The target is the GrdX protein of Facklamia hominis. The site considered here combines a helix rich in acidic residues with neighbouring loops, and the binder is a helical minibinder of 91 residues.

Target sequence: MQIITNNPMVKEKIKSCPVEFIDGTYADVFKETKRLVVEERLVILTHPLSGSIKPNETYYKSILITTTQLQQIDMESLDLIDNALDVYEKFNKNRKTPQWTPQILEDFADIDLDLIENALSRIRFSPELRFK

Starting binder sequence: SIEYQKEMASELIDKLIDLIKKLEKKNSERSKILYEQVRRLLKLVYKRFSKYFNFVDFFGGMDDEEFEEMFDETEKELEEYQKAVDEEDNN

In silico complex, binder last:
């Protein structure tokens, strides 16, 4: 398993699995995840919009995916990430990400870290709890 | 619907952000205390609702009653802080 994230706290603090850090936006995390699903045939293990209230309001996103490739593109993963991108673009078209203070951004980074740590623990010990 | 619930949670969060922005402009000891209380509530709200929506997205099933309890609890606390901020503005 590996994490694709734009959250610097995840990059710094997660040592239990590989982390791909994206120096970019929430959407850039989705775009790289889609690239990995299509080009590397990796599988999404957490819903890309999981825990998000509105995509345009939260700055950080972490997605758990496999490190082992399938022989074919996982169509569920492709549908998930395509739908997530469509939702993000709809919200971003009509709304702007709030200008967060550094203190609030740190709070969001901490919340995202907590969510992905919990997901990593659940899926590592109970693979049937993978997002369906 | 989960989309409606996400919109309601987002509106609550927007109100908390507005309070934080007002409090950042103030320099009294009371406003500094309120700022930390409202910031704590904002973090708690994001954490609670993000976990709720993560569970709903992951398991497919929490009812409107659980959401309403979280929403009502948060709204009550927000109203208390809004009142305190309004009193600070009048002083």
């Amino acid at each position: 398993m590996q994490i694709i994230t734009n959250n610097p706290m995840v990059k710094e603090k997660i040592k239990s699995c590989p982390v791909e850090f994206i120096d970019g936006t929430y959407a850039d995390v989705f775009k790289e995840t889609k690239r990995l699903v299509v080009e590397e045939r990796l599988v999404i293990l957490t819903h890309p919009l999981s825990g998000s209230i509105k995509p345009n309001e939260t700055y950080y996103k972490s997605i758990l995916i496999t490190t082992t490739q399938l022989q074919q593109i996982d169509m569920e993963s492709l549908d998930l990430i395509d739908n997530a991108l469509d939702v993000y673009e709809k919200f971003n078209k009509n709304r702007k990400t709030p200008q967060w203070t550094p203190q609030i951004l740190e709070d969001f980074a901490d919340i995202d870290l907590d969510l992905i740590e919990n997901a990593l623990s659940r899926i590592r010990f109970s693979p049937e709890l993978r997002f369906k | 619907s989960i989309e409606y619930q996400k919109e309601m949670a987002s509106e609550l969060i927007d109100k908390l952000i507005d309070l934080i922005k007002k409090l950042e402009k103030k320099n009294s000891e009371r406003s500094k205390i309120l700022y930390e209380q409202v910031r704590r509530l904002l973090k708690l709200v994001y954490k609670r609702f993000s976990k709720y929506f993560n569970f709903v997205d992951f398991f497919g099933g929490m009812d409107d009653e659980e959401f309403e309890e979280m929403f009502d609890e948060t709204e009550k606390e927000l109203e208390e802080y809004q009142k305190a901020v309004d009193e600070e503005d009048n002083n």

All structures and binding effects described here are computed, and none has been measured. Each mutant is compared with the parent sequence, meaning the best design up to that point. Edits always refer to the binder.

## Mutant 1

Aspartate 14 to glutamate, glutamate 36 to proline and phenylalanine 59 to tyrosine together leave predicted binding about the same. Glu14, on the first helix, forms a salt bridge with target Lys54, where Asp14 sat near the like charge of target Glu57. Position 36 has no steady contact either way, and position 59 loses target Leu129. The binder also shifts and sheds hydrogen bonds, which may offset the new bridge. The edits are dropped.

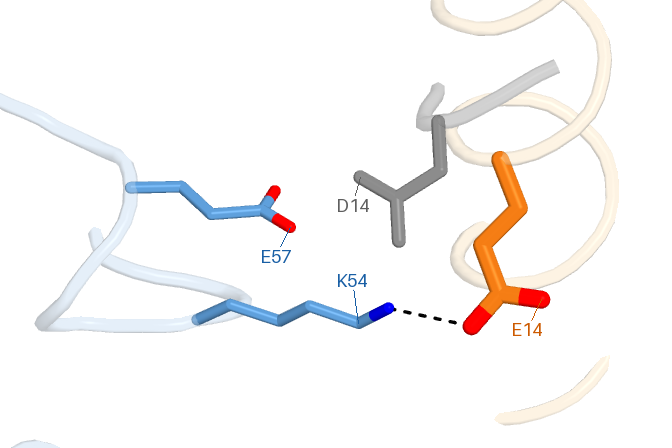
Aspartate 14 to glutamate, with the old side chain in gray, the new one in orange, and target Lys54 and Glu57 in blue. In every panel, a dashed line is a polar contact in that particular model; the text counts only contacts that most of the models share.

## Mutant 2

Lysine 51 to arginine, on the second helix, ranks level with the parent sequence and is not kept. Either positive side chain forms a salt bridge with target Asp114.

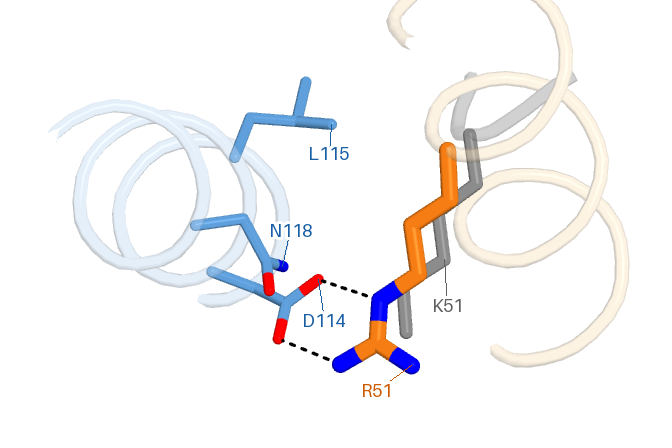
Lysine 51 to arginine, beside target Asp114, Leu115 and Asn118.

## Mutant 3

With isoleucine 17 to leucine, asparagine 54 to glutamine and aspartate 57 to phenylalanine, the design is predicted to bind far better. Leu17 rests against target Trp100, as isoleucine did. Late in the second helix, Gln54 trades a hydrogen bond to target Ser50 for packing against that serine and Gly51. Phe57 also meets target Ser50, whereas aspartate only grazed target Phe131. Elsewhere, binder Glu24 gains a hydrogen bond to target Thr101.

Covering the target loop with larger, uncharged side chains may help, but no single edit can be credited. This mutant becomes the parent sequence.

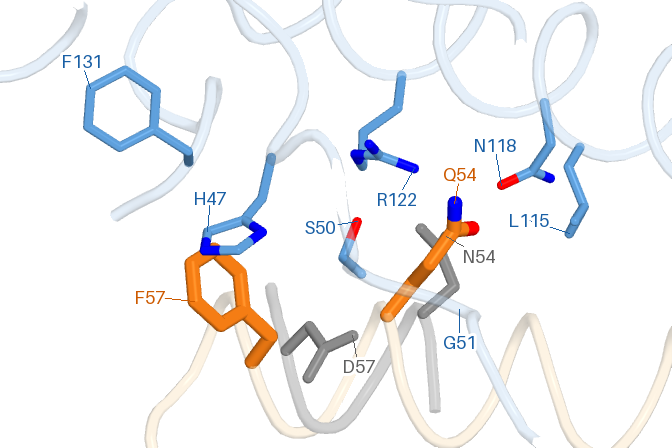
Asparagine 54 to glutamine and aspartate 57 to phenylalanine, with target residues including His47, Ser50, Gly51 and Phe131.

## Mutant 4

Arginine 39 to leucine ranks worse and is discarded. From the second helix, Arg39 forms a salt bridge with target Asp107, hydrogen-bonds to the backbone of target Gln103, and lies against that residue and Ile104. Leucine retains only the Ile104 contact, suggesting that hydrophobic packing cannot replace the work of arginine's charged tip.

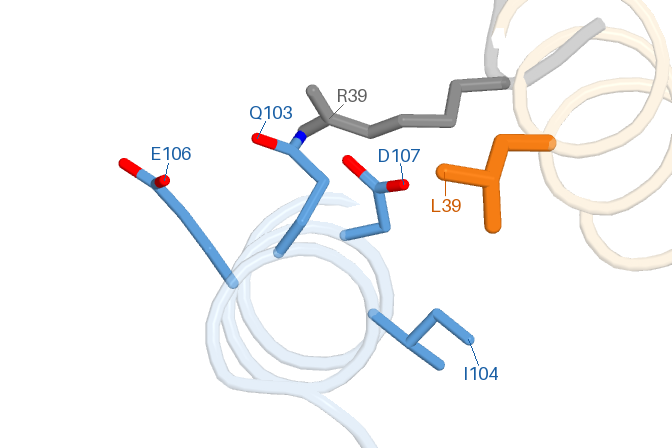
Arginine 39 to leucine, near target Gln103, Ile104 and Asp107.

## Mutant 5

Serine 50 to glycine, phenylalanine 57 to threonine and aspartate 86 to glutamate come out even in the prediction. Binder Gly50 lacks the hydroxyl that bonded to the backbone of target Gly51. Position 57 leaves target Ser50 and hydrogen-bonds to the backbone of target Lys132, while position 86, on the third helix, has no steady contact. Losses and gains may cancel, and the parent sequence stands.

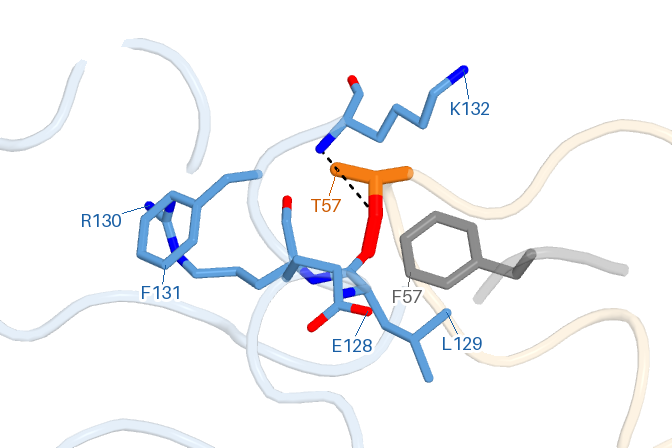
Phenylalanine 57 to threonine, with the old binder overlaid on the new pose beside target Glu128 through Lys132.

## Mutant 6

Arginine 39 to methionine makes predicted binding far weaker. Methionine reaches target Asp107 but offers neither the salt bridge nor the hydrogen bond to target Gln103. A long, flexible side chain alone appears insufficient, and Arg39 stays.

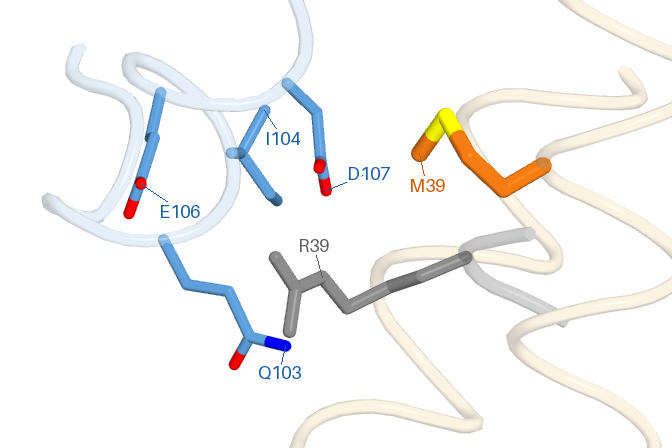
Arginine 39 to methionine, near target Gln103, Ile104 and Asp107.

## Mutant 7

Serine 10 to methionine, arginine 39 to lysine and phenylalanine 57 to tyrosine give a design far less likely to bind, by the model. In the parent sequence, Ser10 brushes target Ile53 and Lys54, Arg39 pairs with target Asp107, and Phe57 meets target Ser50. The mutant cannot be placed reliably on the target, so contacts cannot explain the loss or assign it to one edit. None is kept.

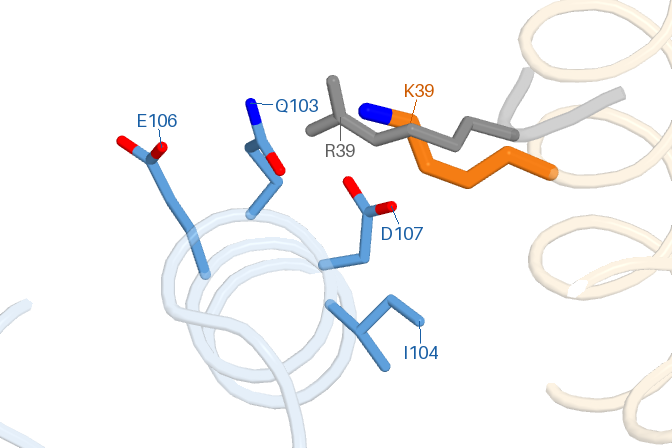
Arginine 39 to lysine, shown with target Gln103, Ile104 and Asp107.

## Mutant 8

Lysine 43 to arginine comes out ahead in the prediction. One helical turn from binder Arg39, both side chains form salt bridges with target Asp107 and Asp110, and arginine gives up packing against target Ile111. Its broad guanidinium group may span the acids with better geometry, although the contacts alone do not explain the gain. Arg43 joins the parent sequence.

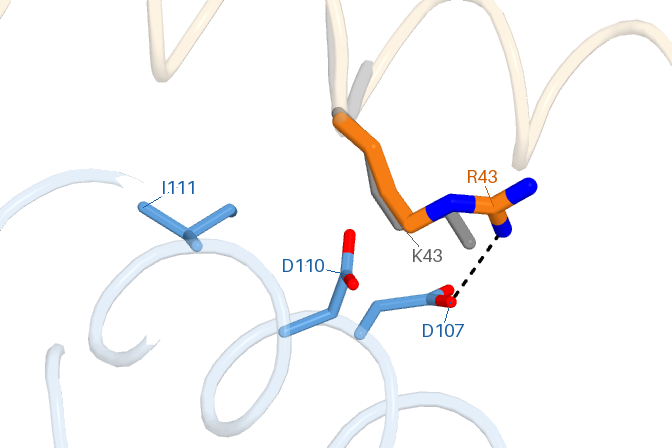
Lysine 43 to arginine, beside target Asp107, Asp110 and Ile111.

## Mutant 9

Tyrosine 35 to leucine is predicted to bind worse and is dropped. Both side chains only skim target Gln103 from the second helix, so direct contacts offer no clear reason.

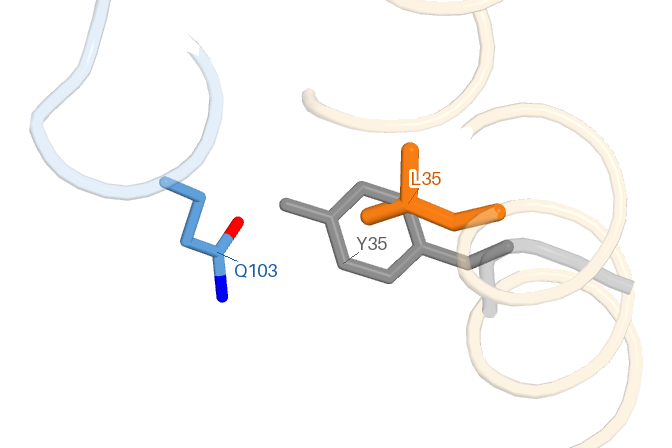
Tyrosine 35 to leucine, next to target Gln103.

## Mutant 10

Lysine 51 to arginine, now alongside Arg43, leaves predicted binding essentially unchanged. The salt bridge with target Asp114 and the contact with target Asn118 persist, while packing against target Leu115 is lost. The parent sequence retains lysine.

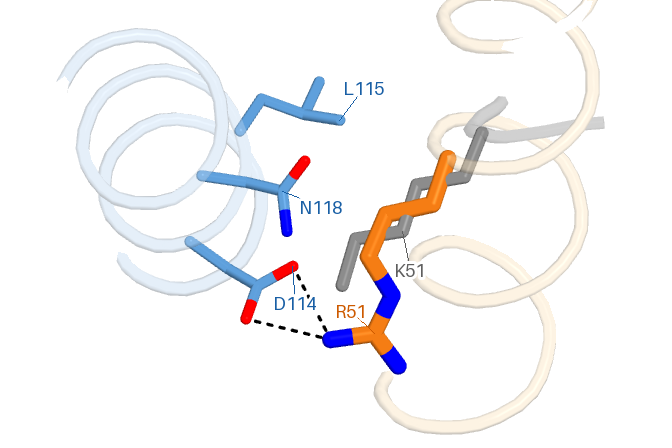
Lysine 51 to arginine, with target Asp114, Leu115 and Asn118.

## Mutant 11

Lysine 51 to arginine, phenylalanine 55 to arginine and phenylalanine 58 to glutamate together rank about the same. Arg51 still pairs with target Asp114, and position 55 has no lasting contact before or after. Glu58 exchanges aromatic packing against target His47, Ser50, Phe131 and Lys132 for a salt bridge with target Arg122, which may compensate. The edits are not carried forward.

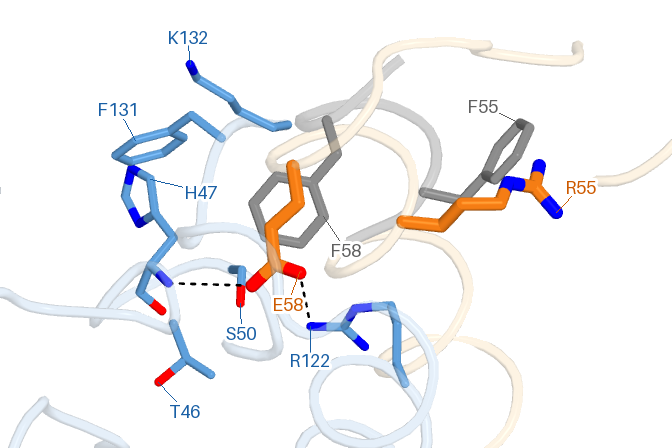
Phenylalanine 58 to glutamate and phenylalanine 55 to arginine, with target residues including His47, Arg122 and Phe131.

## Mutant 12

Serine 50 to alanine is about as likely to bind, by the model, and is not adopted. Alanine still sits against target Gly51 and Leu115 but cannot hydrogen-bond to the glycine's backbone, so that bond appears dispensable.

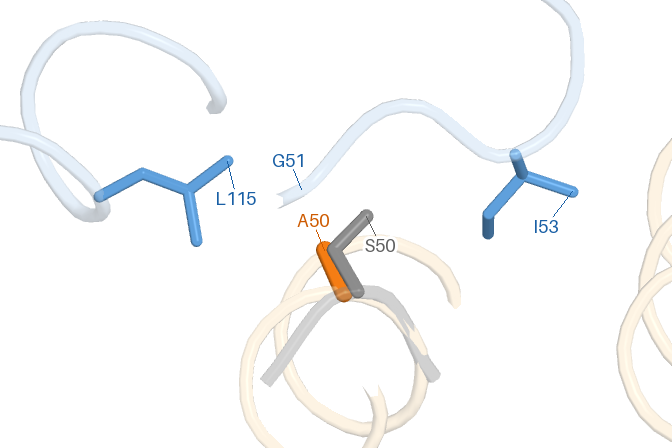
Binder serine 50 to alanine, among target Gly51, Ile53 and Leu115.

## Mutant 13

Phenylalanine 58 to glutamate alone makes little difference to predicted binding. Glutamate keeps contact with target Phe131 and pairs with target Arg122, while the ring's other contacts disappear. This end of the second helix seems to accept either aromatic packing or a charge pair. Phe58 remains.

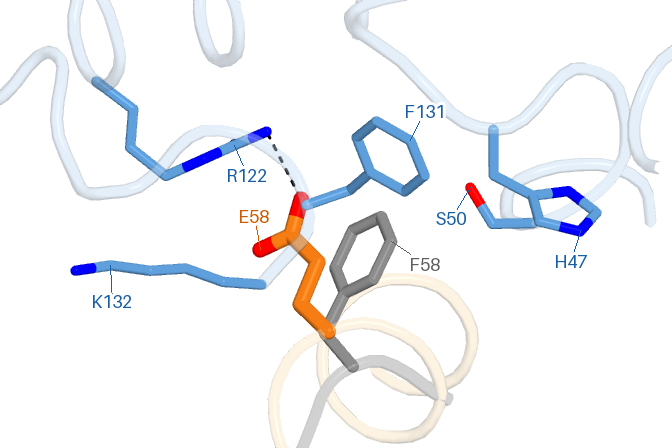
Phenylalanine 58 to glutamate, near target His47, Ser50, Arg122 and Phe131.

## Mutant 14

Leucine 17 to valine, tyrosine 46 to methionine and phenylalanine 58 to methionine come out far behind in the prediction and are discarded. Val17 still meets target Trp100, and Met58 moves to target Ala119 and Arg122. In the middle of the second helix, Tyr46 nestles among target Ile53, Thr58, Phe108 and Ile111, of which methionine reaches only Phe108. Losing the ring from this largely hydrophobic patch is a plausible cause, though that edit is not isolated.

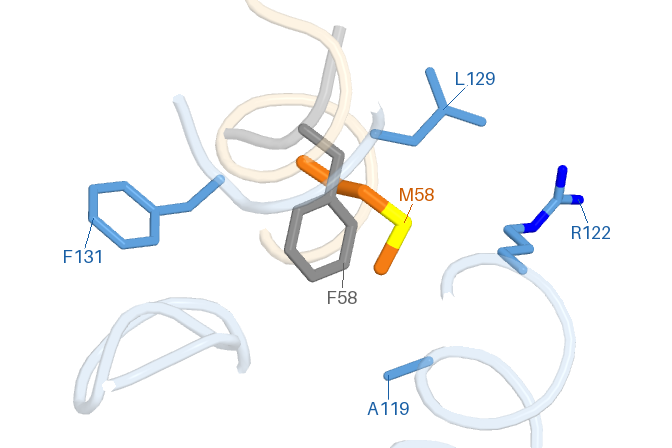
Phenylalanine 58 to methionine, with the old binder overlaid on the new pose near target Ala119, Arg122, Leu129 and Phe131.

## Mutant 15

Lysine 6 to arginine ranks on a par with the parent sequence, which is retained. From early in the first helix, either side chain donates a hydrogen bond to the backbone of target Ser52.

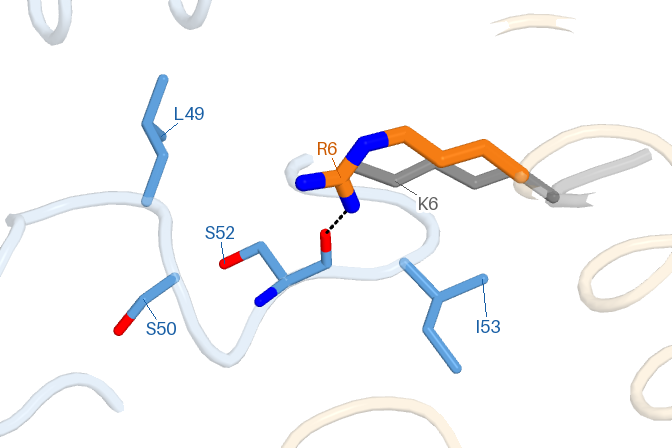
Lysine 6 to arginine, beside target Leu49, Ser50, Ser52 and Ile53.

## Mutant 16

Lysine 47 to arginine is predicted to bind far worse. Like lysine, Arg47 pairs with target Asp110 and lies against target Ile111 and Asp114. However, binder Arg43, one turn away, loses its salt bridge and packing with that same Asp110. The bulky arginines may compete for the acid, so an edit that preserves charge could still displace a neighbour. Lys47 stays.

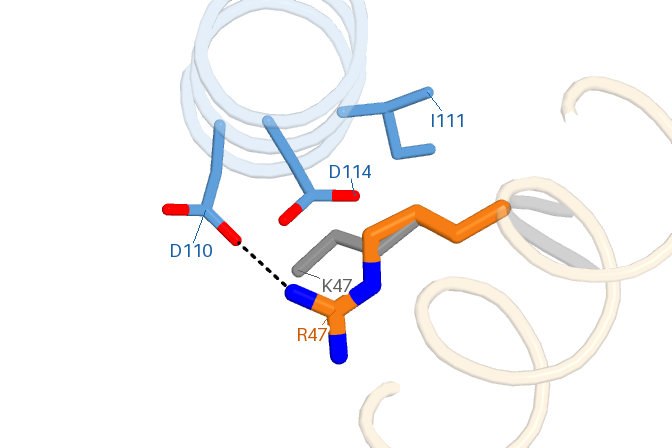
Lysine 47 to arginine, beside target Asp110, Ile111 and Asp114.

## Mutant 17

Isoleucine 20 to leucine, tyrosine 35 to asparagine and leucine 42 to asparagine rank far worse and are dropped. Position 20 loosens against target Ile104, the asparagines lose faint contacts with target Gln103 and Asp107, and binder Arg43 parts from target Asp110. Asparagine is polar and a poor helix former, so it may unsettle the second helix, but the edits' effects cannot be separated.

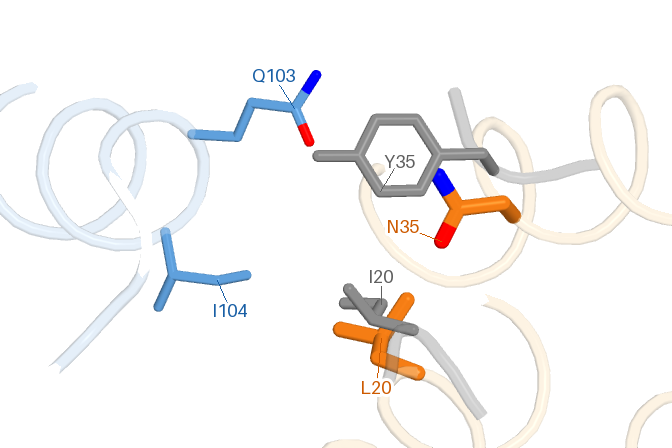
Isoleucine 20 to leucine and tyrosine 35 to asparagine, with target Gln103 and Ile104.

## Mutant 18

With arginine 39 to leucine, this time in the presence of Arg43, predicted binding is far weaker. Leucine again touches only target Ile104, forfeiting the bonds to target Gln103 and Asp107. Binder Arg43 also loses its bridge to target Asp110, suggesting that the damage spreads along the helix. The parent sequence is unchanged.

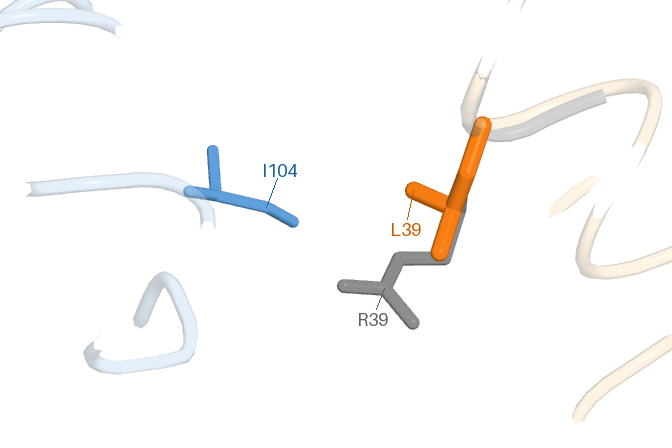
Arginine 39 to leucine, with the old binder overlaid on the new pose next to target Ile104.

## Mutant 19

Arginine 43 to tyrosine is less likely to bind, by the model, and is not kept. Tyrosine lies against target Asp107, Asp110 and Ile111 and hydrogen-bonds to Asp110, but the salt bridges vanish, as does the one from binder Lys47. Positive charge seems to suit this acidic patch better than added packing.

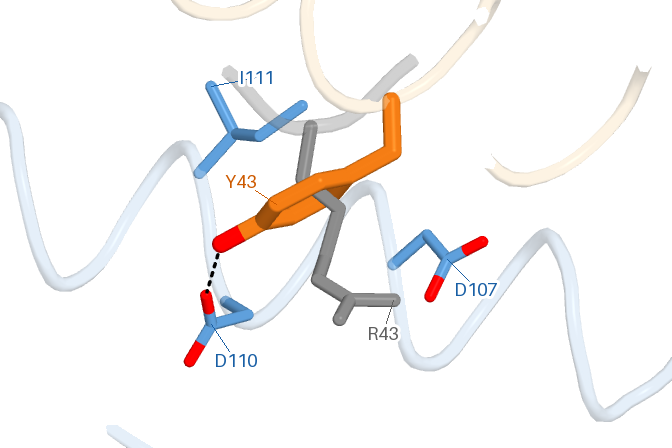
Arginine 43 to tyrosine, beside target Asp107, Asp110 and Ile111.

## Final design

The best design overall is mutant 8, predicted to bind far better than the start. It carries isoleucine 17 to leucine, lysine 43 to arginine, asparagine 54 to glutamine and aspartate 57 to phenylalanine, and its interface is modelled with confidence.

Final binder sequence: SIEYQKEMASELIDKLLDLIKKLEKKNSERSKILYEQVRRLLRLVYKRFSKYFQFVFFFGGMDDEEFEEMFDETEKELEEYQKAVDEEDNN

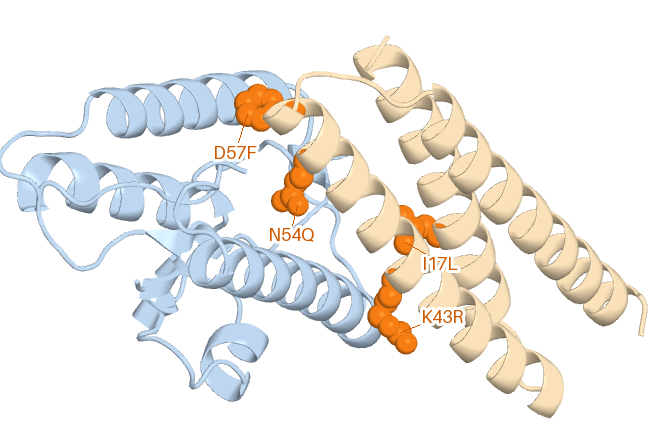
The final complex, with the target in pale blue, the binder in pale orange, and side chains that differ from the start as orange spheres.

## What the target wants

The predictions favor a row of positive side chains on the binder's second helix, facing target Asp107, Asp110 and Asp114. Identity matters as well as charge: arginine is preferred at binder positions 39 and 43 and lysine at 47, while 51 accepts either.

Beside this row, the favored design places Tyr46 against target Phe108 and Ile111, Leu17 against target Trp100, Ile20 against target Ile104 and Phe53 against target Ile53. Binder Gln54 and Phe57 cover the loop around target Ser50. Support for these choices comes from contacts or combined edits, so their individual value is uncertain. There is more freedom at binder positions 6 (lysine or arginine), 50 (serine or alanine) and 58 (phenylalanine or glutamate).

The predictions argue against uncharged replacements at binder positions 39 and 43, arginine at 47 next to Arg43, and leucine at 35. More tentatively, they disfavor removing the ring at 46 or placing asparagines at 35 and 42.